Fitting a nanobody to tRNA 2-thiouridine synthesizing protein A

How does a binder cover oily side chains while satisfying the charges right beside them? That is the problem at this largely helical site on bacterial tRNA 2-thiouridine synthesizing protein A, where tryptophan, leucine and isoleucine lie among acidic and basic residues. Every structure here is predicted, and every change in binding is calculated from such structures rather than measured.

The target: MRWDAGRMGCGELIVGLKQRLATLPPGSSLELLAEDPGVSEDLPAWCRLTGHRLVEAHPPRYVIEPRKEA

The starting nanobody: QVQLVESGGGLVQAGGSLRLSCAASGFTVSRASSGWYRQAPGKEREFVAAILSSSGSTYYADSVKGRFTISRDNAKNTVYLQMNSLKPEDTAVYYCAVDLRSEDNPHYGKLYWGQGTQVTVSS

The predicted pose of the binder on its target:
Amino acid sequence: MRWDAGRMGCGELIVGLKQRLATLPPGSSLELLAEDPGVSEDLPAWCRLTGHRLVEAHPPRYVIEPRKEA
Amino acid sequence: QVQLVESGGGLVQAGGSLRLSCAASGFTVSRASSGWYRQAPGKEREFVAAILSSSGSTYYADSVKGRFTISRDNAKNTVYLQMNSLKPEDTAVYYCAVDLRSEDNPHYGKLYWGQGTQVTVSS
Repeated sequence: MRWDAGRMGCGELIVGLKQRLATLPPGSSLELLAEDPGVSEDLPAWCRLTGHRLVEAHPPRYVIEPRKEA
Repeated sequence: QVQLVESGGGLVQAGGSLRLSCAASGFTVSRASSGWYRQAPGKEREFVAAILSSSGSTYYADSVKGRFTISRDNAKNTVYLQMNSLKPEDTAVYYCAVDLRSEDNPHYGKLYWGQGTQVTVSS
């Protein structure tokens, strides 16, 4: 799944990310394009706090894999 | 040295309220993302709530949304969990955690945990 969030603020972005990750089949990942400067700090933290795997982080591009067993 | 000390747990009747505190030392709460977790006996630890450092945005597990509120007080270097409309199924040890990032790369970080505080909700 690929999502171009543009300059969406990171608060709204992470809500949308949670919703999209919940729709992913097992073994799938989401490619995110996010230009908001706060995402580079908040998204890795959110992944660690919630247990999602941050596979790649090269701003503005991120790849997230949901953890099904957590 | 990073230290988190939870307090405010106790015994409360169903429908009641409690406020948990997580006093932090060794880092500044306003510069770190924080979370609350809980673990009932014989069950896996589960995510309850998070507050993110950059945006200040909050996120909740579906089971507590609308009943629990995470917040922080930067002057006191403390994170809170306000728990309202408590149910017996909320009975657990509650832990706070902080996400401390690597100085060089924000996608690297580590969770640091408090000791936990017991919350017991009687029917």

Residues are numbered sequentially along each chain, not by an antibody scheme. At the start, the binder's CDR2 loop meets target Ile14, Asp42 and Trp46, and its framework touches target Lys18, Leu49 and Thr50. In CDR3, Asp99 and Arg101 form salt bridges with target Arg48 and Glu41, respectively. All edits are made to the template, meaning the best nanobody so far.

1. What happens if we change Arg101 to Lys and Pro106 to Tyr, both in CDR3? Predicted binding is weaker, and the template stays. Arg101 lies against target Glu41 and pairs with its charge, while Pro106 only grazes target Arg48. The mutant cannot be placed reliably, so either a disturbed salt bridge or the loss of proline's stiffness could be responsible.

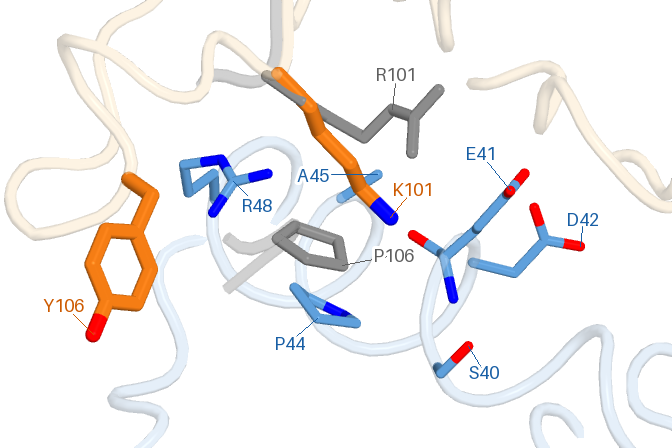
Pro106 to Tyr and Arg101 to Lys, overlaid on the template's pose near target Glu41 and Arg48, with old side chains gray, new ones orange and target residues blue. Here and below, any dashes link polar atoms that lie close in one sampled model; the text counts only contacts that most of the models share.

2. How about Ser54 to Leu in CDR2, with Arg101 to Tyr? This pair also weakens predicted binding and is dropped. The backbone of Ser54 hydrogen-bonds to target Asp42. Leucine adds bulk there, and tyrosine removes the charge facing target Glu41, but without a dependable structure neither explanation is secure.

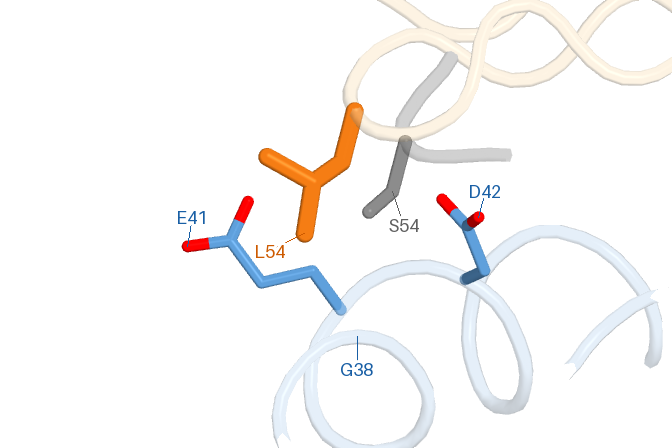
Ser54 to Leu beside target Gly38, Glu41 and Asp42.

3. What does a single edit in CDR1, Gly35 to Asn, do? It makes predicted binding much weaker, so glycine stays. Gly35 sits just within reach of target Leu49, and the mutant has no clear placement. There may be no room for a side chain here.

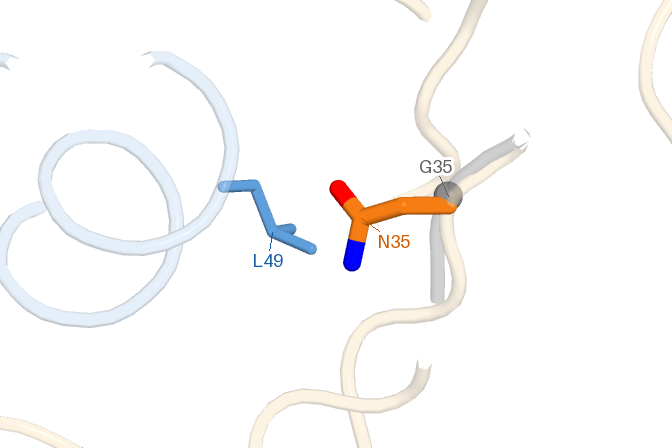
Gly35 to Asn, overlaid on the template's pose next to target Leu49.

4. Suppose we exchange one ring for another in CDR3, His107 to Tyr? Predicted binding is about the same, and the template keeps histidine. Both residues hydrogen-bond through their backbone to target Arg48 and rest on target Ala57. Tyrosine also reaches target Pro44 and Pro59, so extra contact need not bring a gain.

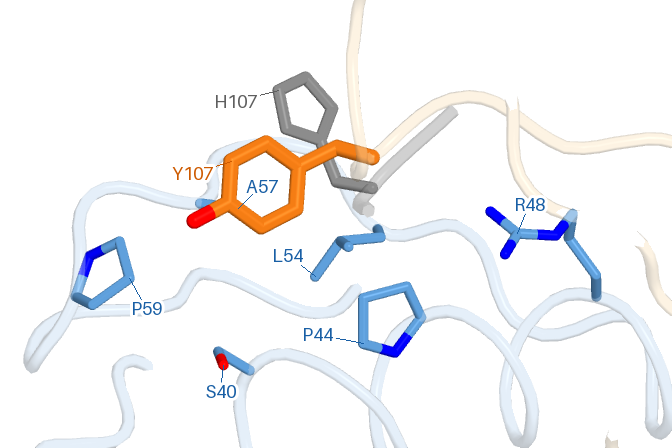
His107 to Tyr among target Pro44, Arg48, Ala57 and Pro59.

5. Does removing a CDR3 charge, Lys110 to Gln, matter? Predicted binding is essentially unchanged, and the edit is left behind. Either residue merely brushes target Arg48, which suggests that this side chain contributes little to the interface.

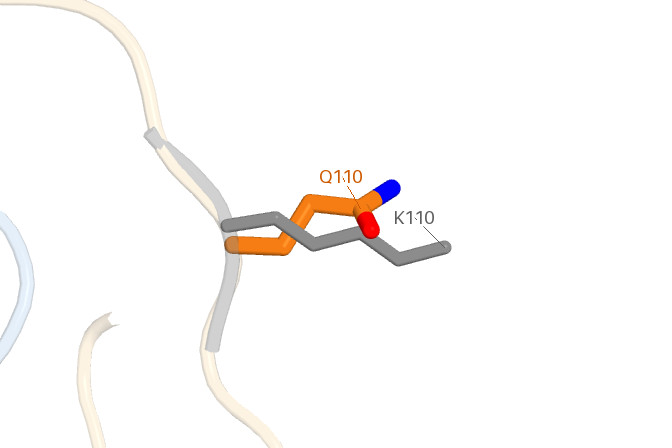
Lys110 to Gln, with no target residue near enough to draw.

6. What follows from putting rings into CDR1 and CDR2, Ser33 to Tyr and Ser54 to His? Much weaker predicted binding follows, and both serines remain. Ser33 lightly touches target Asp42, Ala45 and Leu49, while Ser54 holds its backbone against that same aspartate. Rings might crowd this close approach, although the mutant's position is too uncertain to tell.

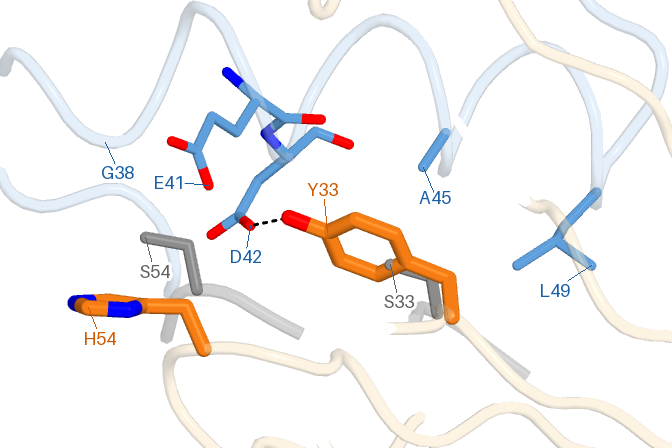
Ser33 to Tyr and Ser54 to His near target Glu41, Asp42, Ala45 and Leu49.

7. And if we add charges, Ser53 to Asp in CDR2 and Tyr108 to Lys in CDR3? The mutant is predicted to bind more weakly and is set aside. Ser53 skims target Glu41 and Asp42, and aspartate brings a negative charge close to the latter, making repulsion a plausible cause. Binder Ser54, Ser55 and His107 lose their backbone hydrogen bonds, though Ser54 finds another bond to target Asp42. Lys108 has no lasting contact, whereas Tyr108 grazes target Arg48.

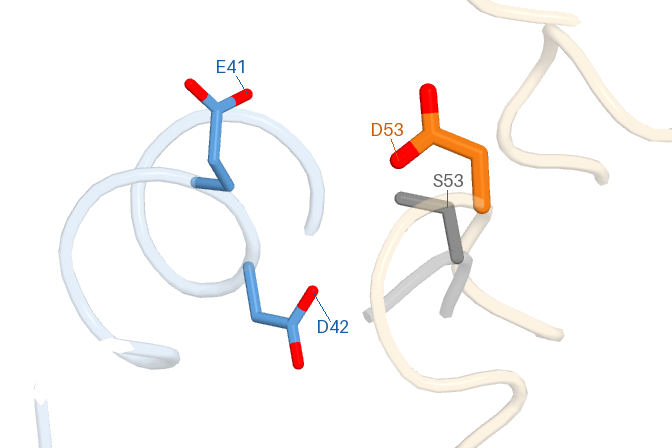
Ser53 to Asp beside target Glu41 and Asp42.

8. What if Ser54 to Ala comes together with His107 to Tyr? Predicted binding is much stronger, and this mutant becomes the template. Ala54 keeps the backbone bond to target Asp42 and now presses against target Glu41, while Tyr107 again adds target Pro44 and Pro59. Binder Ser55 gains contact with target Cys10, and binder Ser57 bonds to the backbone of target Gly11. Since Tyr107 alone changes little, the small alanine probably helps CDR2 settle, by itself or in concert with the tyrosine.

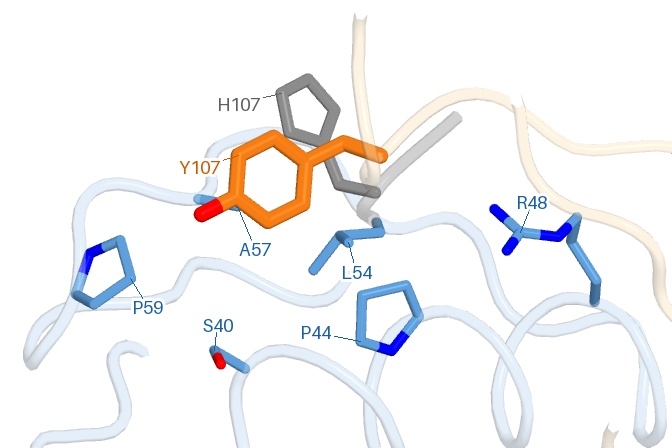
His107 to Tyr with target Ser40, Pro44, Arg48, Ala57 and Pro59.

9. How does Arg101 to Lys fare on its own? Predicted binding weakens, so arginine is retained. Its packing and salt bridge with target Glu41 give way to faint contact with target Glu41 and Arg48. Positive charge alone appears insufficient, and arginine's longer reach and broad, flat tip may be what counts.

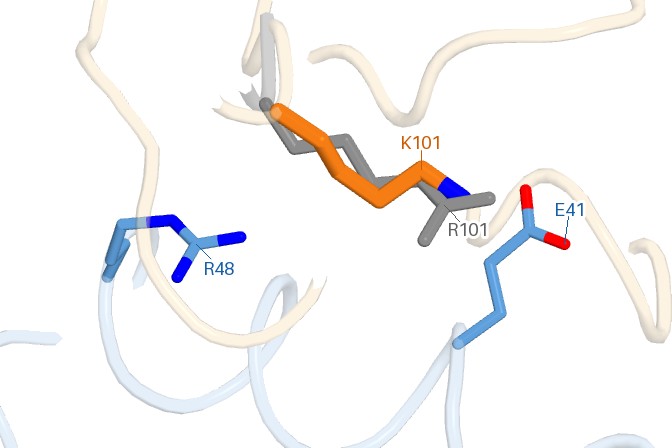
Arg101 to Lys near target Glu41 and Arg48.

10. What comes of enlarging a CDR2 side chain, Ala50 to Leu? Predicted binding is stronger, and Leu50 joins the template. Alanine scarcely reaches target Leu49, whereas leucine lies against both that residue and target Trp46. It probably fills spare space over this oily patch and shields it from water.

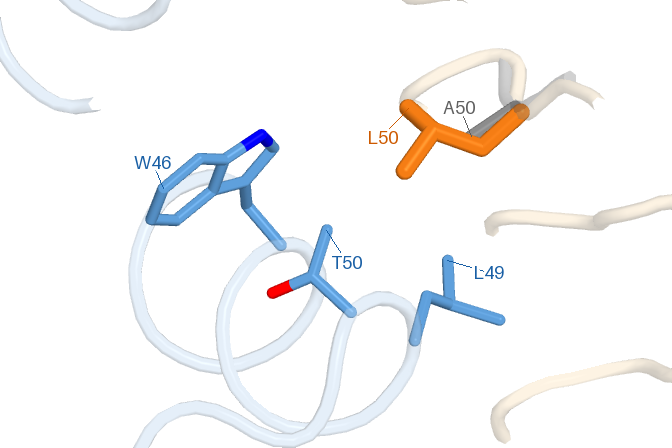
Ala50 to Leu facing target Trp46, Leu49 and Thr50.

11. Where do Ser34 to Tyr in CDR1 and Ser53 to Asn take us? They give stronger predicted binding, and both are carried forward. Ser53 has only marginal contact with target Asp42, but Asn53 rests on target Glu41 and hydrogen-bonds to it, as a neutral amide beside an acid can. Position 34 hardly touches target Leu49 before or after. The contacts point toward asparagine, though no mutant separates the two edits.

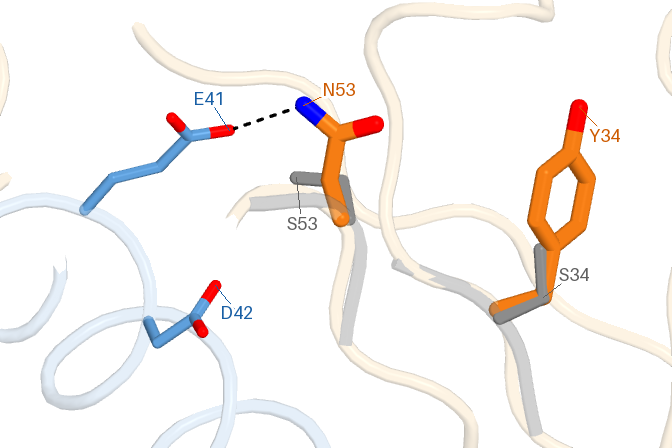
Ser53 to Asn and Ser34 to Tyr, shown with target Glu41 and Asp42.

12. What would you expect from Gly35 to Arg, with Tyr59 to Phe in CDR2? Predicted binding is far weaker, and neither is kept. By now Tyr59 touches target Ile14, Lys18, Trp46, Thr50 and Glu69, hydrogen-bonding to the last. Phenylalanine lacks its hydroxyl, and arginine may crowd the space by target Leu49. No trustworthy placement emerges to show which matters more.

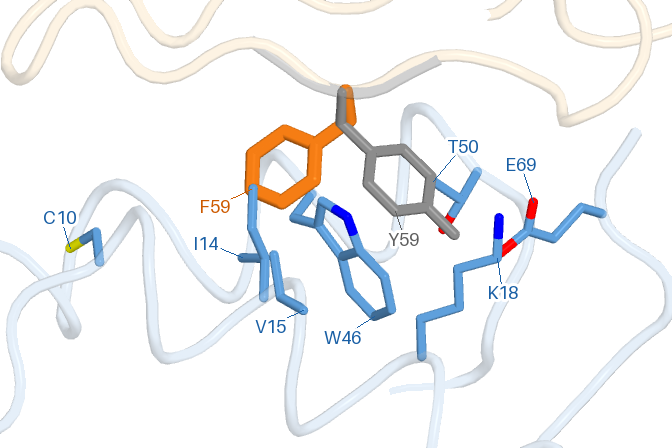
Tyr59 to Phe, overlaid on the template's pose among target Ile14, Lys18, Trp46 and Glu69.

13. How do Ser33 to Asn and Arg101 to Trp work out? They leave predicted binding much weaker, and the template stands. Asn33 turns serine's light contacts into packing on target Ala45. Trp101 leans on target Glu41, as Arg101 does in this template, where it has no salt bridge. Elsewhere, binder Tyr107 gains target Pro44, but binder Leu52, Asn53 and Asp99 lose their packing against target Ile14, Glu41 and Ala45, respectively. The added bulk may unseat the surrounding interface.

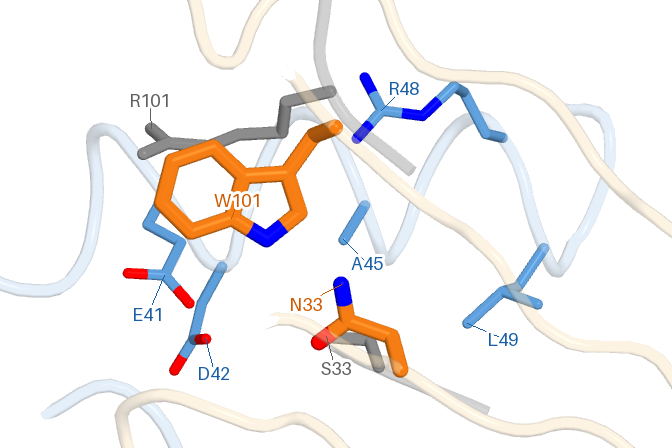
Arg101 to Trp and Ser33 to Asn near target Glu41, Asp42, Ala45 and Leu49.

14. What about pairing Tyr59 to Phe with Gly109 to Ser in CDR3? Binding is predicted to be much weaker, so both are discarded. Ser109 touches and hydrogen-bonds to target Arg48, which glycine only approaches. Phe59, however, keeps just target Ile14 among tyrosine's partners, while adding target Val15. Binder Tyr37 and Phe47 lose target Ala70, and binder Leu52 loses target Ile14. The hydroxyl may help position the ring, though the serine could also distort CDR3.

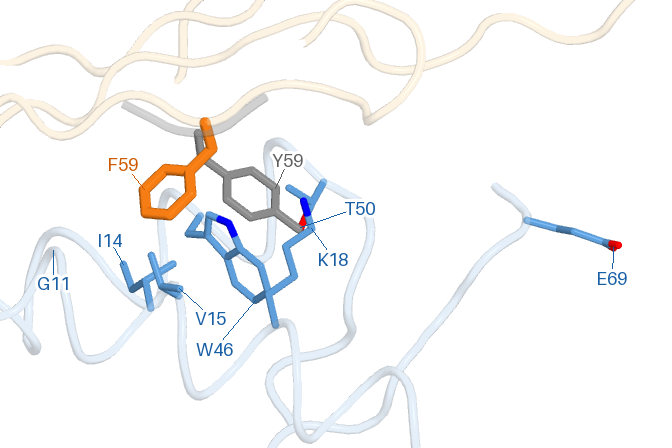
Tyr59 to Phe with target Ile14, Val15, Lys18, Trp46 and Glu69.

15. What if CDR3 takes two opposite charges, Tyr107 to Asp and Leu111 to Arg? The result is much weaker predicted binding, and the template is unchanged. Tyr107 currently covers target Ser40, Ala57 and Pro59, and Leu111 lies across target Arg48 and Leu49. Burying charges there is probably costly, but the mutant's own contacts cannot be established.

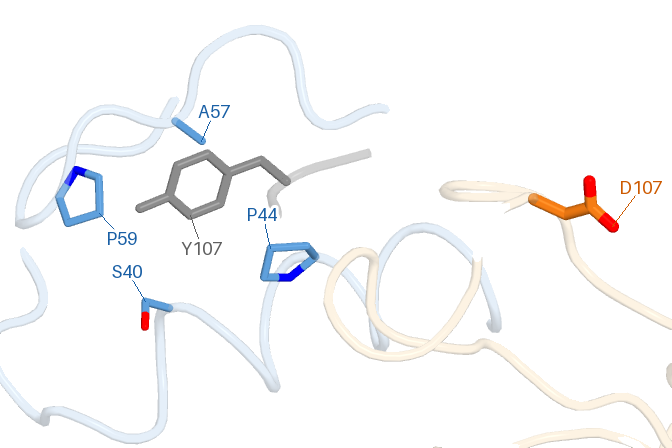
Tyr107 to Asp, overlaid on the template's pose near target Ser40, Pro44, Ala57 and Pro59.

16. How does the interface respond to Tyr59 to Trp and Leu111 to Lys? Predicted binding becomes far weaker, and neither edit is adopted. Trp59 touches target Ile14, Val15 and Lys18 but gives up target Trp46, Thr50 and Glu69. Lys111 trades leucine's packing for a hydrogen bond to the backbone of target Arg48 and a salt bridge with target Glu69. Binder Tyr37 and Phe47 again lose target Ala70, and binder Leu52 loses target Ile14. The new polar bonds apparently do not repay these losses.

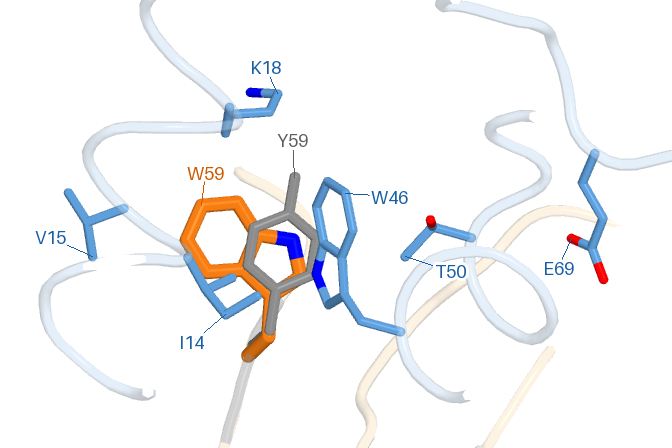
Tyr59 to Trp among target Ile14, Val15, Lys18, Trp46 and Glu69.

The best design overall is mutant 11, which carries Ser34 to Tyr, Ala50 to Leu, Ser53 to Asn, Ser54 to Ala and His107 to Tyr. Its interface is modelled with confidence, and its predicted binding is much stronger than that of the starting nanobody.

Its sequence: QVQLVESGGGLVQAGGSLRLSCAASGFTVSRASYGWYRQAPGKEREFVALILNASGSTYYADSVKGRFTISRDNAKNTVYLQMNSLKPEDTAVYYCAVDLRSEDNPYYGKLYWGQGTQVTVSS

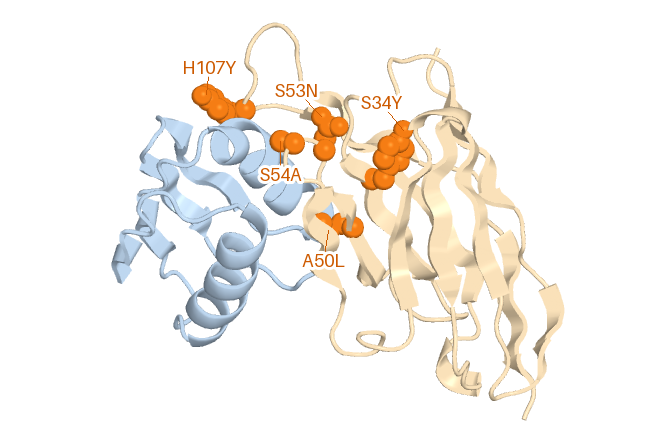
The final complex, with the target pale blue, the binder pale orange and side chains that differ from the start as orange spheres.

What, then, does this target want? The predictions favor nonpolar cover for target Trp46 and Leu49, supplied by binder Leu50 alongside Tyr37, Leu52 and Leu111. Beside target Glu41 and Asp42, they favor a compact, neutral CDR2 that offers hydrogen bonds through Asn53, Ala54 and Ser55, with arginine at binder position 101. The favored binder also keeps Tyr59 bonded to target Glu69, a ring at 107 over target Ala57, and Asp62 and Asp99 paired with target Lys18 and Arg48.

Single edits argue against replacing binder Gly35 with asparagine or Arg101 with lysine. Less certainly, because the evidence comes from paired edits, the predictions disfavor bulk at binder positions 33 and 54, an acid at 53, other rings at 59, and charges at 107 and 111.